# A nanobody against a Cytophagales DUF551 protein

The surface covered by this nanobody included an exposed strand near the target's N terminus, a neighbouring patch of largely hydrophobic side chains, and one face of a helix near the C terminus. The target was a DUF551 domain-containing protein from Cytophagales, possibly a single domain of a longer chain.

Target sequence: MNQKASSINWINIRDQQPMGEIQVLAIGHQDEMLIGLCYRQGDGFNCKAESAILENVSHWLNLGELRSLLHLQRPDQ

Starting nanobody: QVQLQESGGGLVQAGGSLRLSCAASEHIPNVVALGWFRQAPGKEREFVAAIFLDGVSTYYADSVKGRFTISRDNAKRTQYLQMSSLKPEDTAVYYCAAITLTLGETTGILDYYWGQGTQVTVSS

A model of the two together, with the target as the first chain:
């Protein structure tokens, strides 16, 4: 059971929100991206970083999973 | 065509320092991280360091932690690897990379733009 280095699970925030105060890569509807902490805002979710806010988050990725995939990168063919 | 070009490699004595640079020829969309990898003769390419799109979240291989520092300058589309306290074991071709994420229906696809490589040789 090894994950491919070229694919990563991205999670619809309506199906599952990040647990606790973990940092994630948050993704908006126009593929805007921000690393930060997600929180509920009105009928949707935002992601906040130190100096920026991404509104209307649609999906997120576990930042730890992304780091782990970098270790599994195979040499270029 | 996007091209990544490394520079700054060379021959250095153990304990010395080098700074590698990597410039992109044009903007690359959907970049989630910039990184450096290296390949010694007869070995597989291995991860060295990454800096994520926020410009502050960094990650290093254990073998270089505390000695190497990755950084970037978005205005110049350039990333850097500052290498200090170099050891003969750091001898390798160093490749810069831009890691992009393309979103599919249920998974994201990571792709890599690779540079041509720059040789770093650390003599004892």
């Amino acid at each position: 059971m090894n994950q491919k280095a070229s694919s990563i699970n991205w999670i619809n925030i309506r199906d599952q929100q990040p647990m606790g105060e973990i940092q994630v890569l948050a993704i908006g509807h126009q593929d805007e991206m921000l690393i930060g902490l997600c929180y509920r805002q009105g009928d949707g979710f935002n992601c906040k970083a130190e100096s920026a806010i991404l509104e209307n988050v649609s999906h997120w990725l576990n930042l730890g999973e992304l780091r782990s995939l970098l270790h599994l990168q195979r040499p270029d063919q | 065509q996007v091209q990544l070009q490394e520079s700054g490699g060379g021959l250095v004595q153990a304990g010395g320092s080098l700074r590698l640079s990597c410039a992109a020829s044009e903007h690359i969309p959907n970049v989630v991280a910039l990184g450096w990898f290296r390949q010694a003769p007869g070995k597989e390419r291995e991860f060295v360091a990454a800096i994520f799109l926020d410009g502050v979240s960094t990650y290093y291989a254990d073998s270089v932690k505390g000695r190497f520092t990755i950084s970037r300058d978005n205005a110049k589309r350039t990333q850097y690897l500052q290498m200090s306290s170099l050891k003969p074991e750091d001898t390798a071709v160093y490749y810069c990379a831009a890691i992009t994420l393309t979103l599919g229906e249920t998974t994201g696809i990571l792709d890599y733009y690779w540079g041509q490589g720059t040789q770093v040789t650390v003599s004892s």

Residues are numbered sequentially along each chain, with no antibody numbering scheme. All structures and outcomes here were predicted by a model, and none was tested in the laboratory.

At the start, the binder's CDR3 loop ran along the target's strand from Ser6 to Ile8 and reached Trp10. CDR1 and CDR2 covered the target's Leu25, Met33 and Ile35, while CDR2, CDR3 and the framework shared the helix from Leu63 to His71. Each candidate carried one mutation and was compared with the running best, initially the starting nanobody.

## CDR1 and CDR3 at the patch and the helix

The first candidate changed Asn30 to Ala in CDR1, where the asparagine only grazed the target's Met33. Against the target, this variant was predicted to perform on par with the running best. The alanine made no lasting contact, and the binder's Arg45 left the target's Pro75. The asparagine had probably contributed little, and the starting design stayed in place.

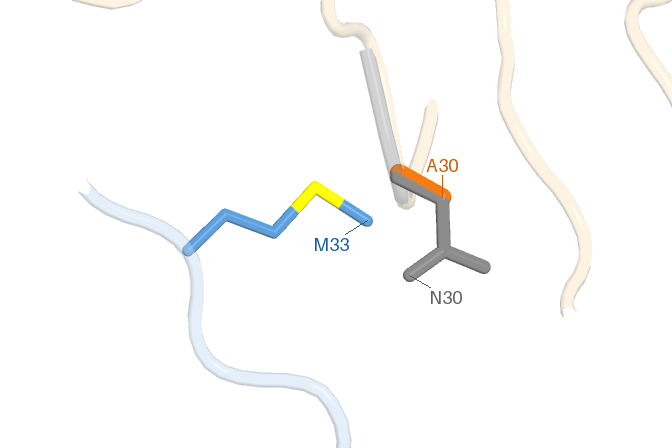
Asn30 to Ala near the target's Met33, with the old side chain in gray, the new one in orange and target residues in blue. Throughout, dashed lines are the polar contacts of just the one model drawn; only those that persist from model to model count as bonds in the text.

Leu101 to Met altered a CDR3 residue that lightly brushed the target's Ile8, Leu25, Ile27, Met33 and Leu61. The mutation made no real difference to predicted binding. Methionine settled against the target's Trp10 and the binder's Leu103 gained the target's Asp31, but the binder's Tyr112 lost the target's Leu70. One flexible hydrophobic side chain seemed to serve about as well as another, and leucine was retained.

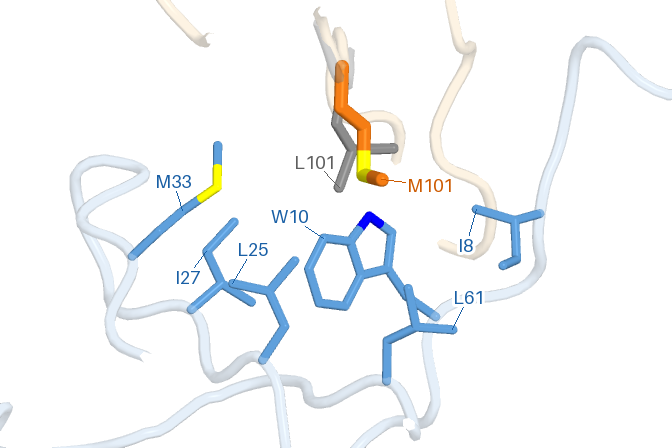
Leu101 to Met among the target's Ile8, Trp10, Leu25, Ile27, Met33 and Leu61.

Next came Tyr112 to Glu, at a CDR3 position that rested on the target's Leu70 and Gln73. With glutamate there, the binder was expected to hold the target less firmly. The model could not place the complex with confidence, so no new contacts could be read. Replacing a broad ring with a charge beside a leucine plausibly removed useful packing. The mutation was dropped.

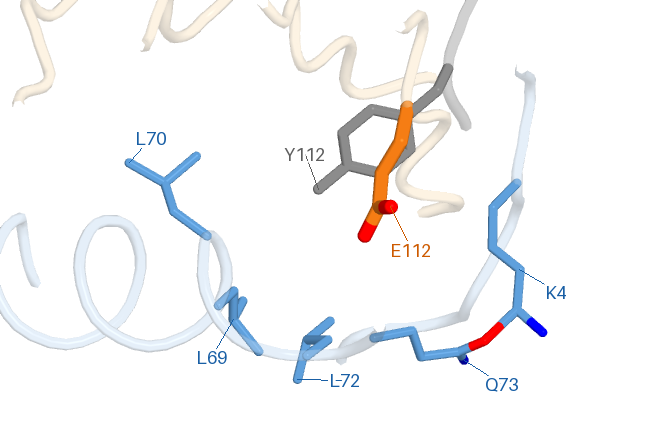
Tyr112 to Glu, with the target's Lys4, Leu69, Leu70, Leu72 and Gln73.

## CDR2 between the patch and the helix

Leu53 to Glu changed a CDR2 side chain that nestled against the target's Leu25, Met33 and Ile35. This candidate was predicted to bind far more loosely, and it too gave no reliable pose. A carboxylate pressed against those nonpolar residues would give up its water without finding a partner, which probably explained the loss. Leucine stayed.

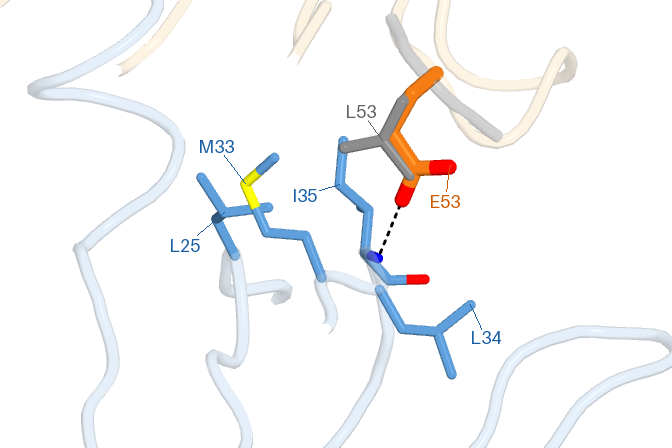
Leu53 to Glu beside the target's Leu25, Met33, Leu34 and Ile35.

Tyr59 to Glu lay further along CDR2, where the tyrosine leaned on the target's Arg67 and His71 and hydrogen-bonded to the histidine. With this swap, the nanobody ended up a stronger binder in the model. Glutamate preserved those interactions and added a salt bridge to Arg67. The backbone of the binder's Thr58 also gained a hydrogen bond to that arginine, although its Ile99 and Tyr112 slipped off the target's Leu70.

The likely lesson was that a charge is only as useful as its surroundings allow: this glutamate had a positive partner within reach. The candidate became the running best, and Glu59 was carried forward.

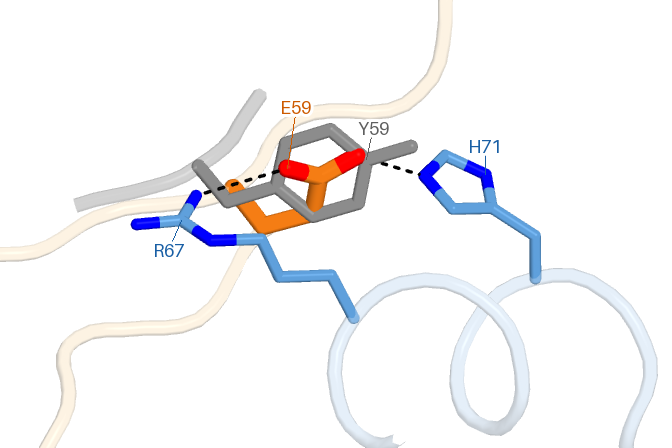
Tyr59 to Glu beside the target's Arg67 and His71.

## The loops around the target's Trp10 and Met33

Thr106 to Ser removed a methyl group from a CDR3 residue whose backbone hydrogen-bonded to the target's Trp10. Were the binder to adopt it, the expected result would be no appreciable change in binding. Serine only skimmed the target's Asn9 and Trp10, suggesting that neither the methyl group nor this particular bond was decisive. Threonine was kept.

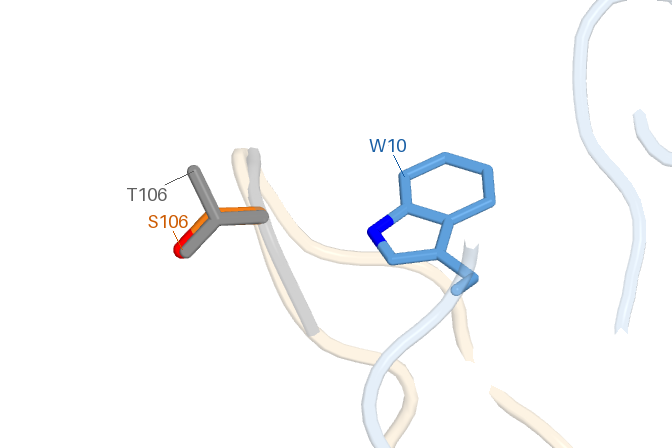
Thr106 to Ser near the target's Trp10.

Leu101 to Asp returned to a leucine that, in the running best, lay against the target's Met33. The aspartate variant performed worse against the target in the predictions. It formed a hydrogen bond to the target's Trp10, but the binder's Leu110 lost both its backbone bond and its packing with the target's Ser6, and Leu103 left the target's Asp31. Since methionine had been tolerated, this position appeared to prefer a nonpolar side chain, and a new hydrogen bond did not compensate. The mutation was discarded.

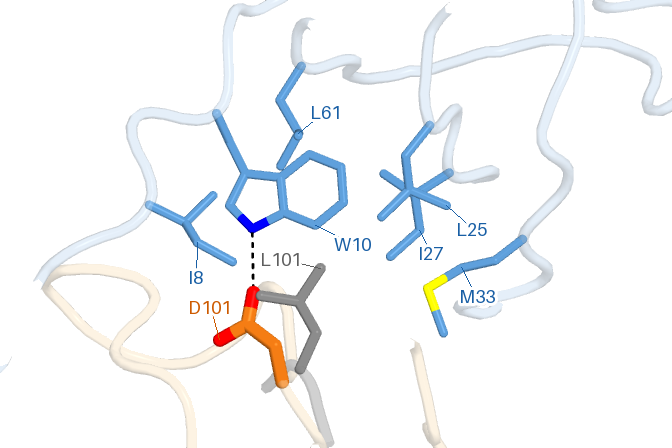
Leu101 to Asp, surrounded by the target's Ile8, Trp10, Leu25, Ile27, Met33 and Leu61.

Leu53 to Met revisited the CDR2 contact with the target's Leu25, Met33 and Ile35. It left computed binding essentially unchanged. Methionine still covered Met33 and Ile35, though it no longer reached Leu25. Set beside the glutamate result, this suggested that hydrophobic character mattered more here than exact shape. The running best kept its leucine.

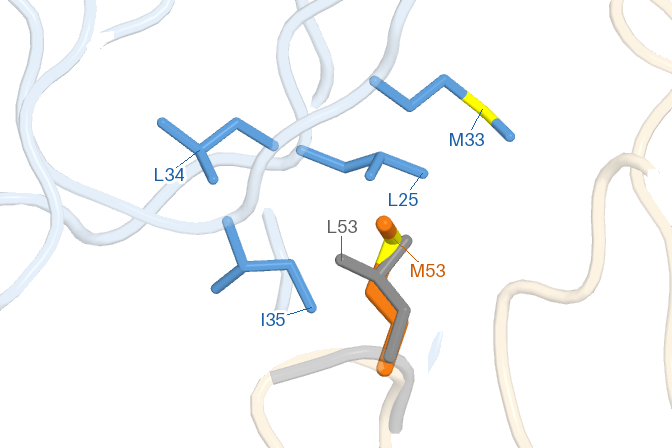
Leu53 to Met, with the target's Leu25, Met33, Leu34 and Ile35.

Glu105 to Val affected a CDR3 residue with only a glancing contact to the target's Trp10. With valine, the modelled binder held the target about as firmly as before. The new residue was just as peripheral, so the side chain probably faced mostly solvent. This mutation was not carried forward.

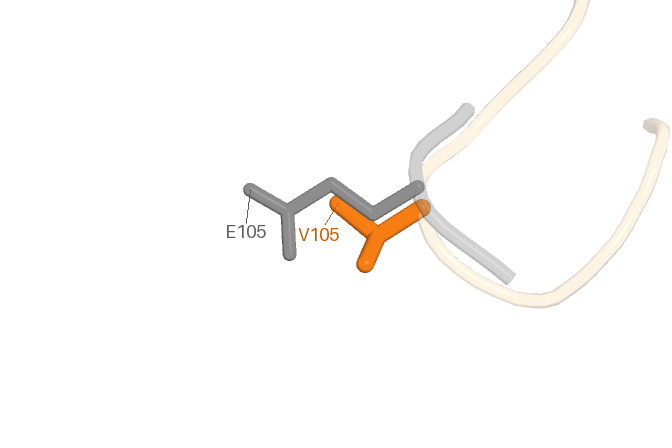
Glu105 to Val, with no target residue close enough to be drawn.

## The paired strand and its flanking contacts

Gly108 to Ala added a methyl group where the CDR3 backbone hydrogen-bonded to the backbone of the target's Ile8. This candidate was predicted to bind the target more tightly. The bond to Ile8 remained, and the binder's Thr106 now paired backbone to backbone with the target's Trp10. In the framework, Phe37 reached the target's Gln73 and Glu46 reached its Arg74, while Glu44 lost a salt bridge to that arginine.

Alanine made no new side-chain contact of its own. Because it allows fewer backbone conformations than glycine, it may have steadied the loop in its bound shape. Ala108 joined Glu59 in the new running best.

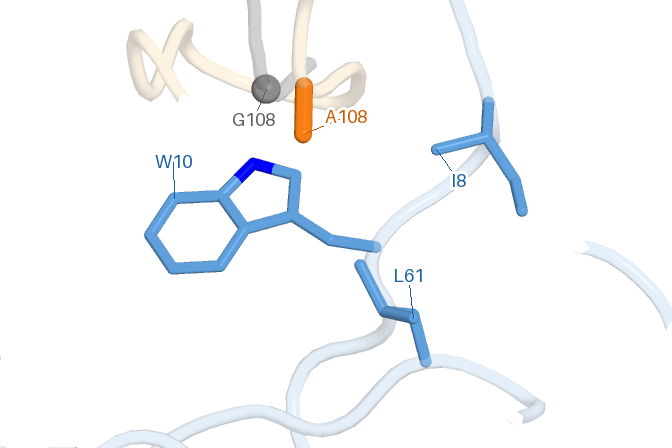
Gly108 to Ala near the target's Ile8, Trp10 and Leu61.

Leu110 to Met changed a residue with two roles: its backbone paired with the target's Ser6, and its side chain lay against the target's Leu66, Leu69 and Gln73. Swapping in methionine gave a weaker predicted binder. The backbone bond survived, but the side chain now touched Ser6 and Leu69, leaving Leu66 and Gln73. Branched leucine apparently fitted the helix better than the unbranched methionine, and it was retained.

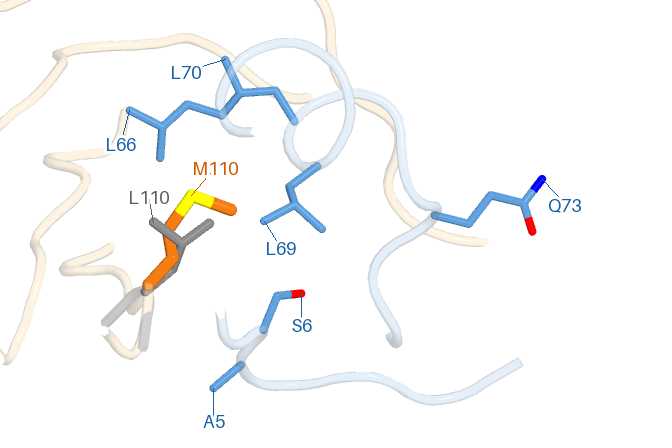
Leu110 to Met, with the target's Ala5, Ser6, Leu66, Leu69, Leu70 and Gln73.

Asp54 to Glu lengthened a CDR2 side chain that sat against the target's Ile35. Were the binder to take it on, the predicted result would be a large loss of binding. Glutamate found no stable contact, and the neighbouring Leu53 lost the target's Leu25, although the binder's Ser57 gained a hydrogen bond to the target's Arg67. These shifts did not fully explain so large an effect. Perhaps the shorter aspartate helped to shape the CDR2 turn. It stayed in the design.

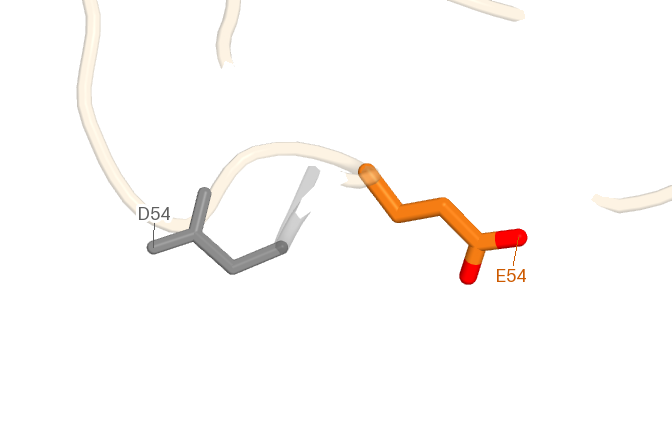
Asp54 to Glu, with the old binder laid onto the new pose and no target residue near enough to be drawn.

Leu103 to Tyr put a ring where the CDR3 leucine touched the target's Trp10, Ile27 and Asp31. In the model, this variant performed on par with the running best. Tyrosine kept only Trp10, and the binder's Gly104 lost its backbone bond to that residue. However, the binder's Leu101 reached the target's Leu61, and its Glu44 regained the salt bridge to the target's Arg74. Gains and losses may have cancelled, and leucine remained.

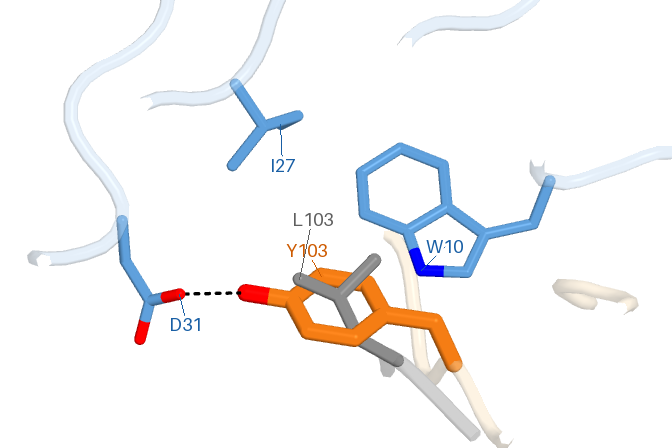
Leu103 to Tyr beside the target's Trp10, Ile27 and Asp31.

Asp111 to Thr altered a CDR3 residue that had no persistent contact with the target. The mutation made predicted binding weaker. Threonine made no steady contact either, yet the Thr106, Phe37 and Glu46 contacts that had appeared with Ala108 vanished. Direct contacts offered no explanation, so an effect on loop shape was only a possibility. Aspartate was kept.

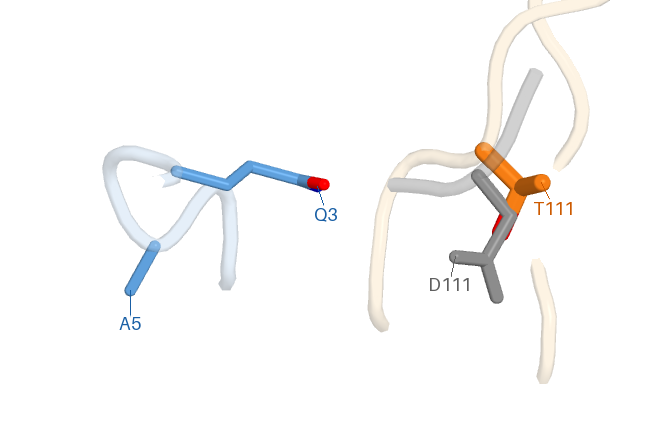
Asp111 to Thr near the target's Gln3 and Ala5.

Leu110 to Pro returned to the residue linking the target's Ser6 with its Leu66, Leu69 and Gln73. With proline, the binder was computed to hold the target much less firmly. The bond to Ser6 disappeared, and of the leucine's partners only Leu69 remained. Several other binder residues shifted onto the target's Leu70, without rescuing the result. Proline has no backbone NH and restricts the chain, so it probably disrupted strand pairing as well as the helix packing that methionine had disturbed. It was set aside.

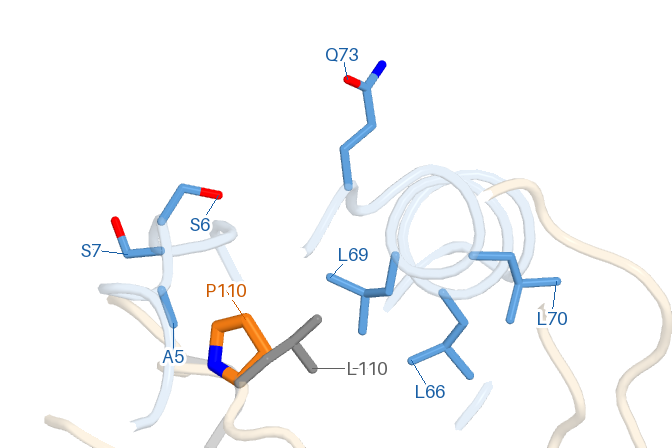
Leu110 to Pro, with the target's Ala5, Ser6, Ser7, Leu66, Leu69, Leu70 and Gln73.

Ala108 to Trp enlarged the residue whose backbone paired with the target's Ile8. This candidate was expected to bind far more loosely. The backbone bond held, and the ring added packing against the target's Trp10, Ile27 and Asp31, but the binder's framework lost contacts with the target's Gln73 and Arg74. The ring reached the same residues as the binder's Leu103, so crowding may have shifted the whole nanobody. The position seemed to have room for a methyl group but not an indole, and alanine stayed.

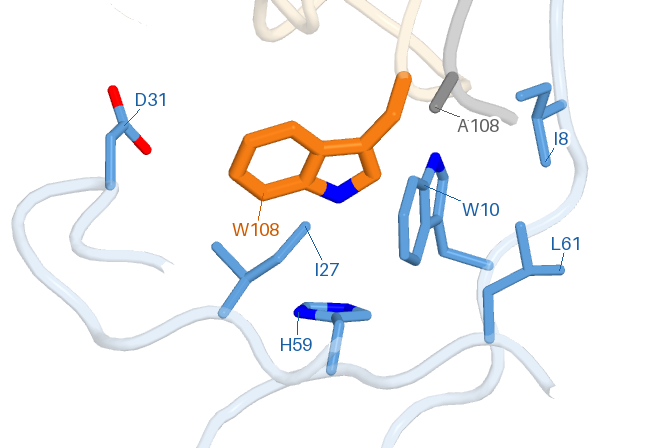
Ala108 to Trp among the target's Ile8, Trp10, Ile27, Asp31, His59 and Leu61.

Ile109 to Val trimmed a CDR3 side chain that just brushed the target's Ser6 and Ser7. After this swap, predicted binding was much like that of the running best. Valine made the same faint contacts, and its similar branching probably suited the strand equally well. Isoleucine was retained.

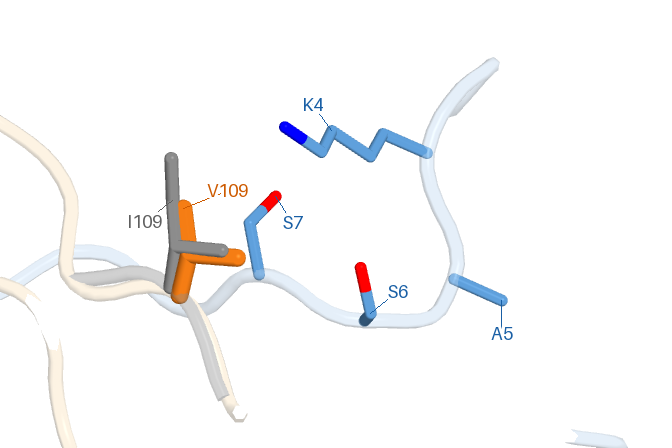
Ile109 to Val alongside the target's Lys4, Ala5, Ser6 and Ser7.

## What this target wants from a binder

The best design overall carried Tyr59 to Glu and Gly108 to Ala. It was predicted to bind far better than the starting nanobody, and its interface was modelled with confidence.

Final sequence: QVQLQESGGGLVQAGGSLRLSCAASEHIPNVVALGWFRQAPGKEREFVAAIFLDGVSTEYADSVKGRFTISRDNAKRTQYLQMSSLKPEDTAVYYCAAITLTLGETTAILDYYWGQGTQVTVSS

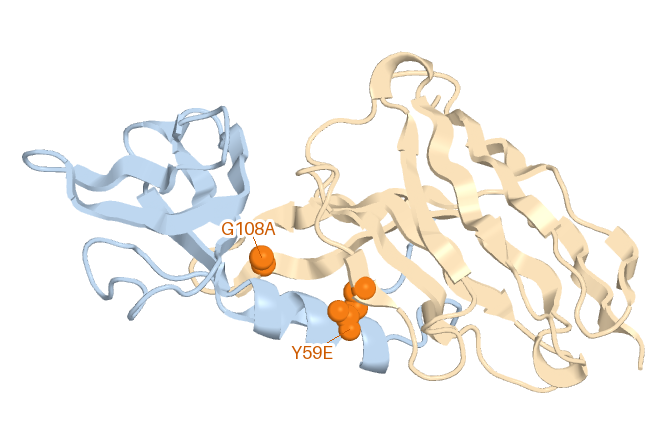
The final complex, with the target in pale blue, the binder in pale orange and the side chains that differ from the start as orange spheres.

Along the target's Ser6, Ile8 and Trp10, the predictions favored a CDR3 that made backbone hydrogen bonds. Binder position 108 did best with alanine, ahead of glycine and far ahead of tryptophan. Position 110 favored leucine, which joined that strand to the target's helix, over methionine and especially proline.

On the hydrophobic patch, the predictions favored leucine or methionine at binder positions 53 and 101, and penalized the acids tried there. On the helix, they favored glutamate at binder position 59, opposite the target's Arg67 and His71, and tyrosine over glutamate at 112. The binder's Val32 on the patch and Phe47 and Phe52 on the helix also carried the modelled interface, but were never varied.

Binder positions 30, 103, 105, 106 and 109 tolerated the substitutions tried, without benefit. Asp54 and Asp111 were best left alone despite having little or no target contact. Overall, the predictions favored charge where it met a partner, nonpolar side chains over the patch, and avoiding bulk or proline in the paired strand.